# Reviewing an antibody Fv against an acyl carrier protein

The surface this antibody Fv covers is a mostly helical face of an acyl carrier protein from Ignavibacteriota, where a patch of hydrophobic side chains lies among acidic and small polar ones. All structures and binding outcomes described here come from computation, and none has been measured.

Target sequence: MSEQKYSDLIRNFIVDNFLFGDDSQLKNDTPLFEKGIIDSTGVLELVSFIEENYKITILDDELVQDNFSSISSIEKFLQNKLNNKNS

Starting Fv: VH: EVQLVQSGAEVKKPGSSVKVSCKASGGIFSHYAISWVRQAPGQGLEWMGGILLFIGKINYAQKFQGRVTITADESTSTAYMELSSLRSEDTAVYYCARYPIFDRRVPDISASWGQGTLVTVSS VL: NFMLTQPHSVSESPGKTVTISCTRSSGSIKYNLAYWYQQRPGSAPTTVIYRDDKRSSGVPDRFSGSIDSSSNSASLTISGLKTEDEADYYCQSLDDTLFAVVFGGGTKLTVL

This is the structural model for those sequences.
């Protein structure tokens, strides 16, 4: 999958579930936790969405703030995770 | 094994500040919330505030808003509580307690308590 | 905000059953997580019940927790009472979305 396609799916999920359809303030580098866009319940919902849609398992030591702090962080994590799964 | 080890007892003068540490072992530090609770002599448990470590969200009890500061250092797996403008009625045992926030991913999902830190405020 | 009300003290004989109540003053208790702590004199609290009805590791199965939505209360029940159960017991309500905590006033259990 292209980098833009991952970004689109994750962006849409965040907009729909946490921003109530309003994407006006969301950039790929927006700090999701510092801006209060995603709380701890939202992290679990996002993780479930990713695991279900990409058929992967996010390990406990991968569930760290650096991997989920922005759309860009999630995209990089997901790209690396999917590359390892396919290899 | 999940353990919380707090810093030692302190004697403080009125008007000063105290900073209590709570070092966590076991598990992934950011997968927990840390709560700070105090108990004055002969009194019940009183919540002061807490931090959700994964998202960095801090919530203070209204009674302590403006006097308490909660921080954490992930590199040392240590949470801190600082109480300023100390008065004699702040004499208490101060506890930290740890709560898992990702219950599906943490083997020990019960809350754990530190051993307590006695802070005595006297002139 | 809300309060959690516990009886100040309860007493019962060895071998009997005691129930300690914890009533929430406003809002529904079922939307928060109830915790129960045991504290012996001079010691830190220890968790007995977490997340409404789950026993902490090492806690005997004669300890149980429950929620009653109709009375808006949590309960700690101790069956087969032993003299070692004599302690102060605190309920706690946890809103894990905001990480907001409220404690009950505590109940002194005496085993006669």
């Amino acid at each position: 999958m292209s980098e833009q396609k991952y970004s689109d799916l994750i962006r849409n999920f965040i907009v729909d579930n946490f921003l109530f359809g309003d994407d006006s303030q969301l950039k790929n580098d927006t700090p999701l936790f510092e801006k209060g866009i995603i709380d701890s319940t939202g992290v679990l919902e996002l993780v479930s969405f990713i695991e279900e849609n990409y058929k992967i398992t996010i390990l406990d030591d991968e569930l760290v703030q650096d991997n989920f702090s922005s759309i860009s962080s999630i995209e990089k994590f997901l790209q690396n995770k999917l590359n390892n799964k396919n290899s | 094994e999940v353990q919380l080890v707090q810093s030692g007892a302190e004697v403080k003068k009125p008007g000063s500040s105290v900073k209590v540490s709570c070092k966590a072992s076991g598990g992934i530090f950011s997968h927990y919330a840390i709560s700070w609770v105090r108990q004055a002599p002969g009194q019940g448990l009183e919540w002061m505030g807490g931090i959700l470590l994964f998202i960095g969200k801090i919530n203070y009890a209204q009674k302590f808003q403006g006097r308490v500061t909660i921080t954490a250092d992930e590199s040392t797996s240590t949470a801190y509580m600082e109480l300023s403008s100390l008065r004699s009625e702040d004499t208490a045992v101060y506890y930290c307690a740890r709560y898992p926030i990702f219950d599906r991913r943490v083997p020990d999902i019960s809350a754990s308590w530190g051993q307590g830190t006695l802070v005595t405020v006297s002139s | 905000n809300f309060m959690l009300t516990q009886p100040h003290s309860v007493s019962e004989s060895p071998g009997k059953t005691v129930t300690i109540s914890c009533t929430r003053s406003s809002g529904s208790i079922k939307y928060n997580l109830a915790y129960w702590y045991q504290q012996r004199p001079g010691s830190a609290p220890t968790t007995v019940i977490y997340r409404d009805d789950k026993r902490s590791s090492g806690v005997p199965d004669r300890f149980s927790g429950s929620i009653d939505s109709s009375s808006n209360s949590a309960s700690l029940t101790i069956s087969g009472l032993k003299t070692e159960d004599e302690a102060d017991y605190y309920c706690q309500s946890l809103d894990d979305t905001l990480f907001a905590v409220v404690f009950g006033g505590g109940t002194k259990l005496t085993v006669l």

Binder residues carry H: for the heavy chain or L: for the light chain, and target residues have no prefix. Numbering runs sequentially along each chain.

At the start, H:Phe54 and H:Phe102 lie on the patch formed by Phe33, Val43, Leu44, Leu63 and Val64, while H:Arg105 pairs with Glu51 and Asp60. Each step makes one or more swaps in the reference, the best design up to that point, and is judged against it.

## Step 1: H:Leu52Asp

In the H:Leu52Asp variant, predicted binding is much stronger than in the starting design. Leucine at this CDR-H2 position only grazes Ser40, whereas aspartate forms a hydrogen bond with it. The backbone of nearby H:Phe54 also gains a hydrogen bond to Gln65. A short acceptor plausibly suits the serine better than a hydrocarbon does. This variant becomes the reference.

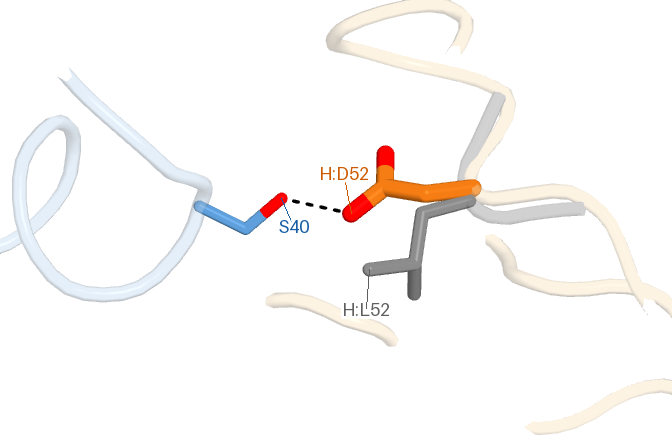
H:Leu52Asp beside Ser40, with the old side chain in gray, the new one in orange and the target in blue. Each close-up shows one of several predicted models, with close polar atoms joined by dashes; only those that persist from model to model count as bonds in the text.

## Step 2: H:His31Glu, H:Ile101Asp and H:Val106Asn

My read on H:His31Glu with H:Ile101Asp and H:Val106Asn is a large loss in predicted affinity. In the reference, H:His31 of CDR-H1 rests against Asp60 and Leu63 and hydrogen-bonds to their backbones. In CDR-H3, H:Ile101 contacts Ser40 and H:Val106 has no lasting partner. The variant cannot be placed reliably on the target. Added negative charge may be repelled by this acidic face, but no single swap can be blamed, and all three are dropped.

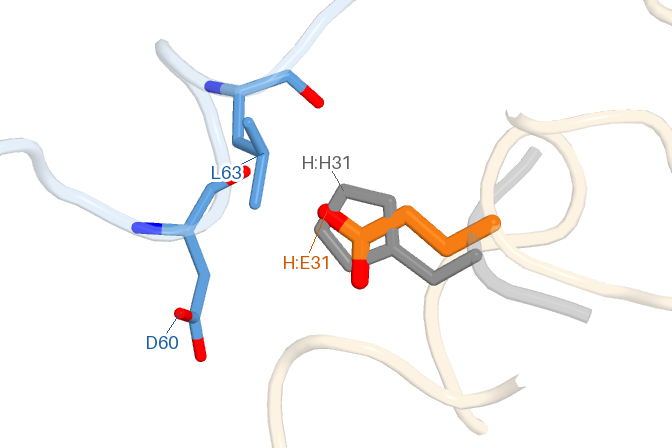
H:His31Glu near Asp60 and Leu63, with the variant overlaid on the earlier pose.

## Step 3: H:Phe54Glu

In this model, H:Phe54Glu appears to leave the Fv far worse at binding. The CDR-H2 ring normally nestles among Phe33, Val43, Leu63, Val64 and Gln65. With glutamate, no trustworthy binding geometry emerges, probably because burying a charge in that largely nonpolar pocket is costly. Phenylalanine stays.

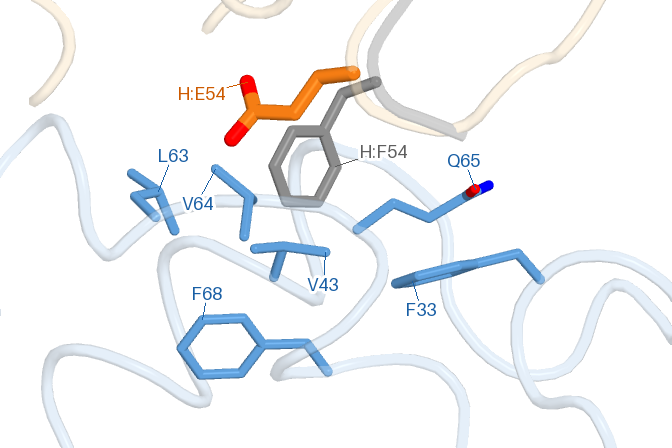
H:Phe54Glu overlaid on the earlier pose, among Phe33, Val43, Leu63, Val64, Gln65 and Phe68.

## Step 4: H:Ile109Ser

There is reason to expect that H:Ile109Ser makes binding stronger. Neither side chain at this CDR-H3 position keeps in touch with the target, so the contacts do not explain the gain. An effect on loop shape is possible. The serine is carried forward.

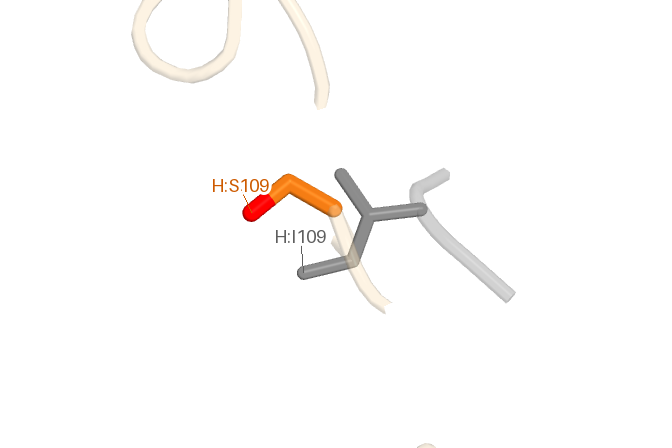
H:Ile109Ser, with no target residue near enough to draw.

## Step 5: H:Phe54Leu

With H:Phe54Leu, modelled binding is much weaker than in the reference. Leucine still reaches Val43 and Val64 but gives up Phe33, Leu63 and Gln65, and the backbone hydrogen bonds from this position and H:Ile55 to Gln65 disappear. Hydrophobicity alone seems insufficient: the broad ring may both fill the pocket and seat the loop. The swap is discarded.

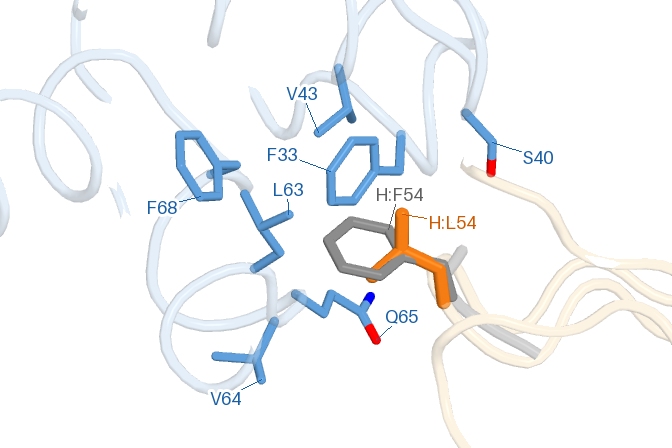
H:Phe54Leu among Phe33, Ser40, Val43, Leu63, Val64, Gln65 and Phe68.

## Step 6: H:Ile101Leu, L:Asp96Leu and L:Thr97Ser

Taken together, H:Ile101Leu, L:Asp96Leu and L:Thr97Ser read as a gain in predicted affinity. H:Leu101 lies against Ser40 as isoleucine did, and H:Phe102 now joins it there. In CDR-L3, two positions that had no steady partner come just within reach, L:Leu96 of Thr41 and L:Ser97 of Asp39. Closer packing around Ser40 or removal of a negative charge could each help, though their shares cannot be separated. All three swaps enter the reference.

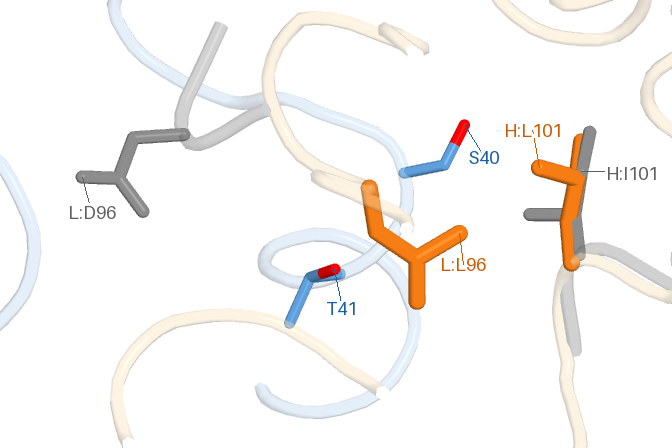
H:Ile101Leu and L:Asp96Leu with Ser40 and Thr41.

## Step 7: H:Asp52Glu

As modelled, H:Asp52Glu leaves the Fv much poorer at binding. Glutamate keeps the charge and the hydrogen bond to Ser40, but H:Leu101 and H:Phe102 lose their packing against that serine, and H:Ile55 loses its backbone bond to Gln65. The extra methylene may hold the neighbouring residues away from the target. Aspartate is retained.

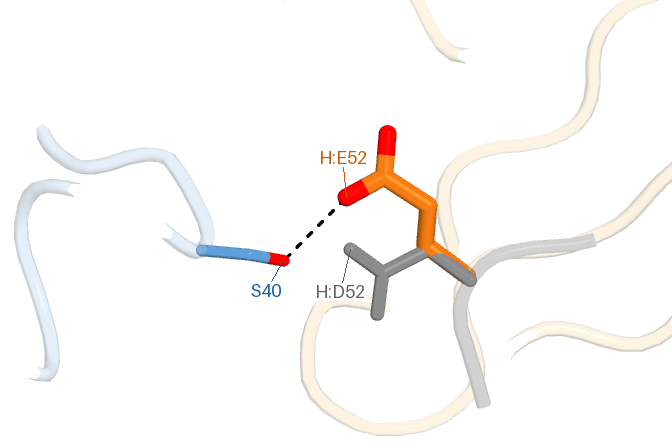
H:Asp52Glu next to Ser40.

## Step 8: H:Arg105Phe

H:Arg105Phe is expected to make binding neither noticeably stronger nor weaker. The CDR-H3 arginine forms salt bridges with Glu51 and Asp60, hydrogen-bonds to the Ile58 backbone and lies along Leu44 and Leu63. Phenylalanine simply rests on Asp60 and Leu63, and the H:Ile55 bond to Gln65 is lost. However, H:Arg104 takes over the pairing with Glu51 and H:Ile28 picks up Asp61, which may compensate. The reference keeps arginine.

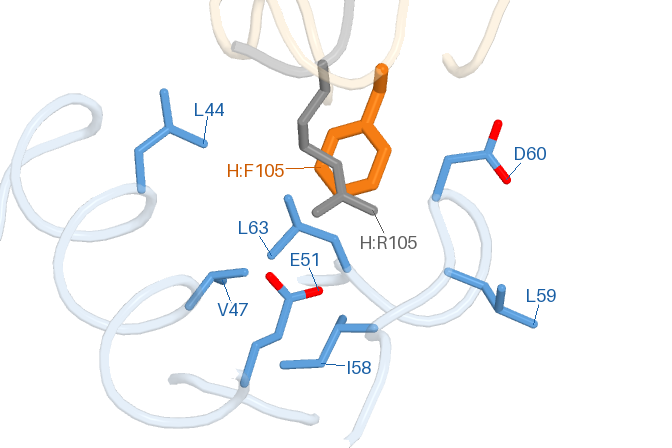
H:Arg105Phe with Leu44, Val47, Glu51, Ile58, Leu59, Asp60 and Leu63.

## Step 9: H:Leu101Ile, H:Phe102Arg and H:Arg105Tyr

In the variant combining H:Leu101Ile, H:Phe102Arg and H:Arg105Tyr, computed binding is far weaker than in the reference. No dependable pose is available to show the new contacts. H:Phe102 ordinarily covers Ser40, Val43, Leu44 and Leu63, an unpromising site for a charge, and tyrosine cannot reproduce the salt bridges of H:Arg105. These are plausible causes, but none of the swaps is tested alone. The set is dropped.

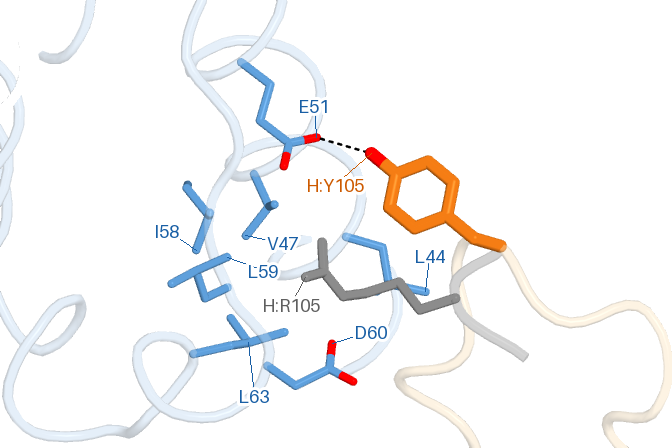
H:Arg105Tyr with Leu44, Val47, Glu51, Ile58, Leu59, Asp60 and Leu63.

## Step 10: L:Leu96His

My read on L:Leu96His is no real difference in predicted affinity. Leucine brushes Thr41, and histidine brushes both Asp39 and Thr41. Such glancing contact suggests a rim position with room for either residue. Leucine remains.

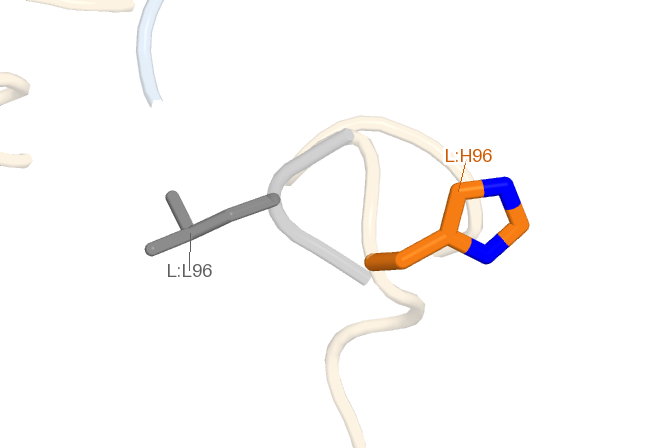
L:Leu96His, with the earlier binder overlaid on the new pose and no target residue near enough to draw.

## Step 11: H:Leu101Gln

In this model, H:Leu101Gln appears to make the Fv a much worse binder. Glutamine stays against Ser40 and adds a hydrogen bond to it. H:Arg104 gains a hydrogen bond to Ser48 and a salt bridge with Glu51, H:Arg105 shifts its packing from Leu44 to Asp60, and H:Ile55 loses its bond to Gln65. These contacts do not readily explain so large a loss, although stripping water from the amide may cost more than the new bonds return. The swap is not kept.

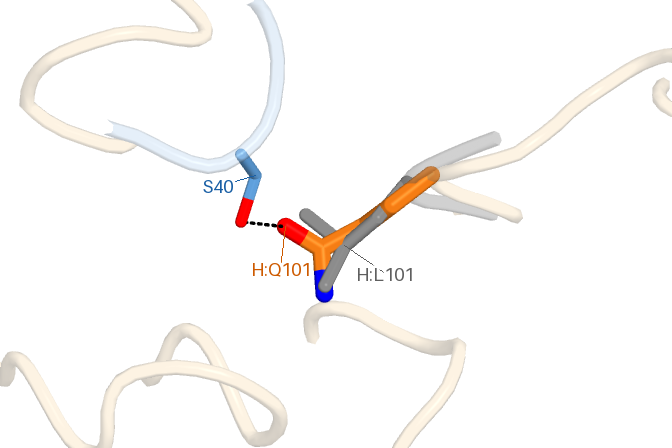
H:Leu101Gln against Ser40.

## Step 12: H:Leu101Gly, H:Arg104Asn and L:Ser97Ile

There is reason to expect that H:Leu101Gly, H:Arg104Asn and L:Ser97Ile together make binding far weaker. The original residues meet Ser40, Leu44 and, faintly, Asp39, respectively, while the variant's placement is too uncertain to interpret. Glycine removes a packing side chain and may loosen CDR-H3, and asparagine removes a positive charge facing an acidic target. The individual effects are unresolved, and the reference stands.

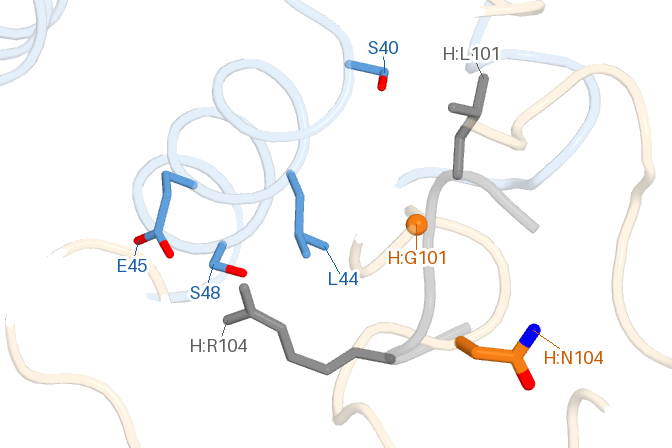
H:Arg104Asn and H:Leu101Gly with Ser40, Leu44, Glu45 and Ser48.

## Step 13: H:Asp52Leu, H:Leu101Val and H:Asp103Glu

With H:Asp52Leu, H:Leu101Val and H:Asp103Glu, the predicted hold on the target is much weaker. H:Leu52 touches Ser40 without the hydrogen bond, H:Val101 leaves Ser40 and skims Leu44, and H:Glu103 skims Leu44 as aspartate did. The L:Leu96 backbone gains a bond to Ser40, but H:Phe102 parts from that serine and the CDR-H2 backbone bonds to Gln65 vanish. Undoing step 1 probably contributes, though the other swaps may too. None is carried forward.

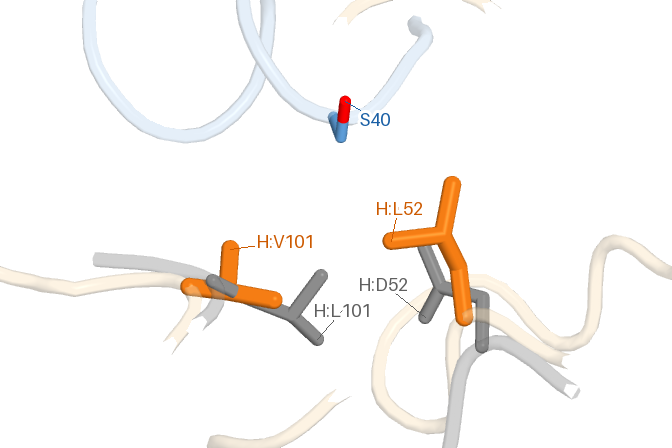
H:Asp52Leu and H:Leu101Val around Ser40.

## Step 14: H:Asp52Phe

I read H:Asp52Phe as a large loss in computed affinity. The ring leans on Ser40 but cannot replace the aspartate's hydrogen bond. Although the L:Leu96 backbone again bonds to Ser40, H:Phe102 loses contact with it, H:Arg104 leaves Leu44, and H:His31 loses its bond to the Asp60 backbone. Bulk here seems to disturb the wider interface, and aspartate stays.

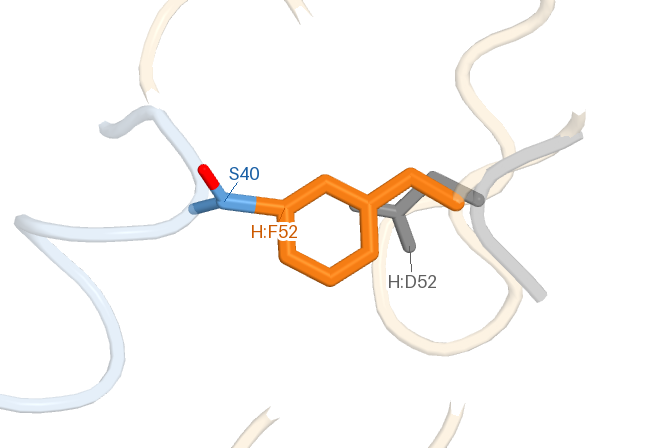
H:Asp52Phe beside Ser40.

## Step 15: H:Phe54Asp

As modelled, H:Phe54Asp leaves the Fv far less able to bind. Like glutamate, aspartate yields no convincing pose. The likely reason is the same: the ring's packing against Phe33, Val43, Leu63 and Val64 is traded for a carboxylate that prefers water. The reference is unchanged.

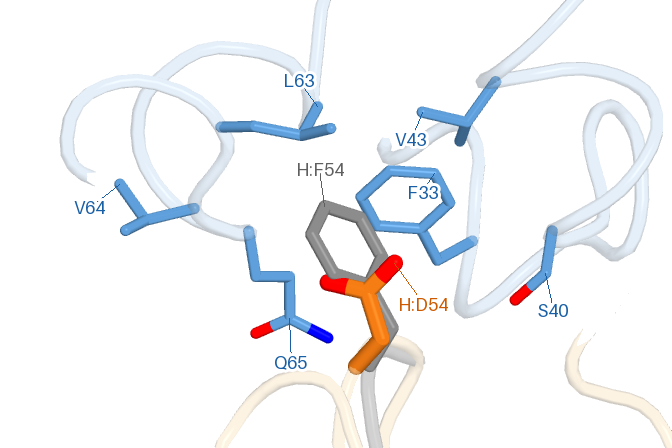
H:Phe54Asp overlaid on the earlier pose, among Phe33, Ser40, Val43, Leu63, Val64 and Gln65.

## Step 16: H:Phe54Leu

H:Phe54Leu, now made alongside the swaps from step 6, is expected to weaken binding greatly. Leucine contacts Ser40, Val43 and Val64 but misses Phe33, Leu63 and Gln65. H:Ile28 gains Asp61, while H:Phe102 loses Ser40 and H:Arg105 loses Leu44. The same result in two backgrounds supports the inference that this pocket needs the larger ring. Phenylalanine is kept.

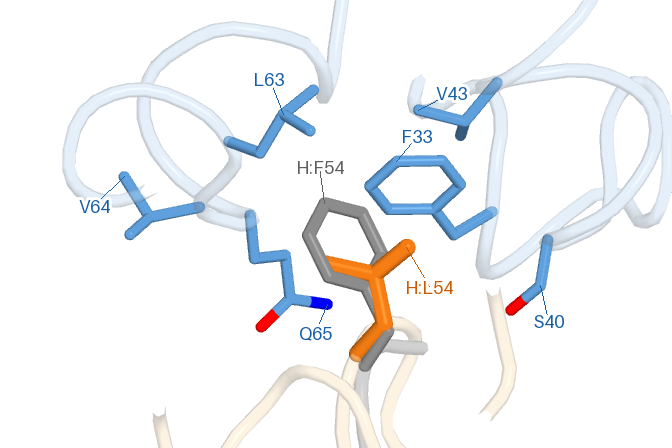
H:Phe54Leu with Phe33, Ser40, Val43, Leu63, Val64 and Gln65.

## The resulting design

The best design is the reference set in step 6, carrying H:Leu52Asp, H:Ile101Leu, H:Ile109Ser, L:Asp96Leu and L:Thr97Ser. It is predicted to bind far better than the starting Fv, and its interface is modelled with confidence.

Final Fv: VH: EVQLVQSGAEVKKPGSSVKVSCKASGGIFSHYAISWVRQAPGQGLEWMGGIDLFIGKINYAQKFQGRVTITADESTSTAYMELSSLRSEDTAVYYCARYPLFDRRVPDSSASWGQGTLVTVSS VL: NFMLTQPHSVSESPGKTVTISCTRSSGSIKYNLAYWYQQRPGSAPTTVIYRDDKRSSGVPDRFSGSIDSSSNSASLTISGLKTEDEADYYCQSLDLSLFAVVFGGGTKLTVL

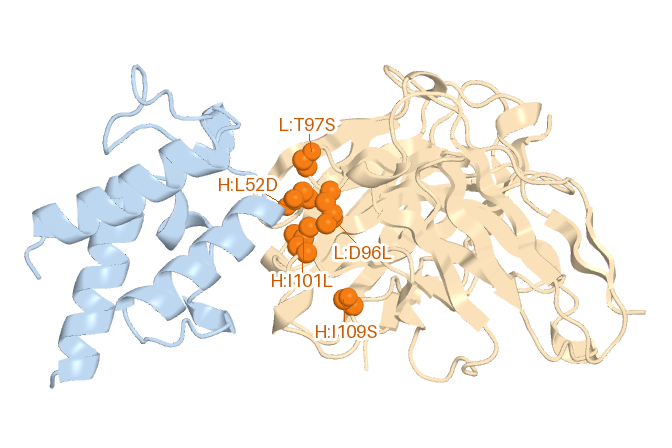
The whole final complex, with the target in pale blue, the binder in pale orange and side chains that differ from the start as orange spheres.

## What this target wants from a binder

The predictions favor an aromatic anchor beside a closely fitted polar contact. H:Phe54 fills the pocket lined by Phe33, Val43, Leu63 and Val64, with the adjoining backbone bonded to Gln65, and leucine or an acid serves poorly there. H:Asp52 offers Ser40 a short hydrogen-bond acceptor, which neither the longer glutamate nor a hydrophobic residue replaces.

In CDR-H3, they favor nonpolar H:Leu101 over glutamine against Ser40, and H:Ser109 over isoleucine for reasons the contacts do not reveal. H:Phe102 on the hydrophobic patch and H:His31 against Asp60 and Leu63 look worth keeping, though each is changed only in combination. H:Arg105 pairs with the acidic edge, yet phenylalanine does about as well, with H:Arg104 reaching Glu51 instead. At the rim, L:Leu96 can equally be histidine.

The changes to avoid are those that put charge on the hydrophobic patch, shrink the H:Phe54 anchor or enlarge H:Asp52. An added hydrogen bond is not enough by itself to improve predicted binding.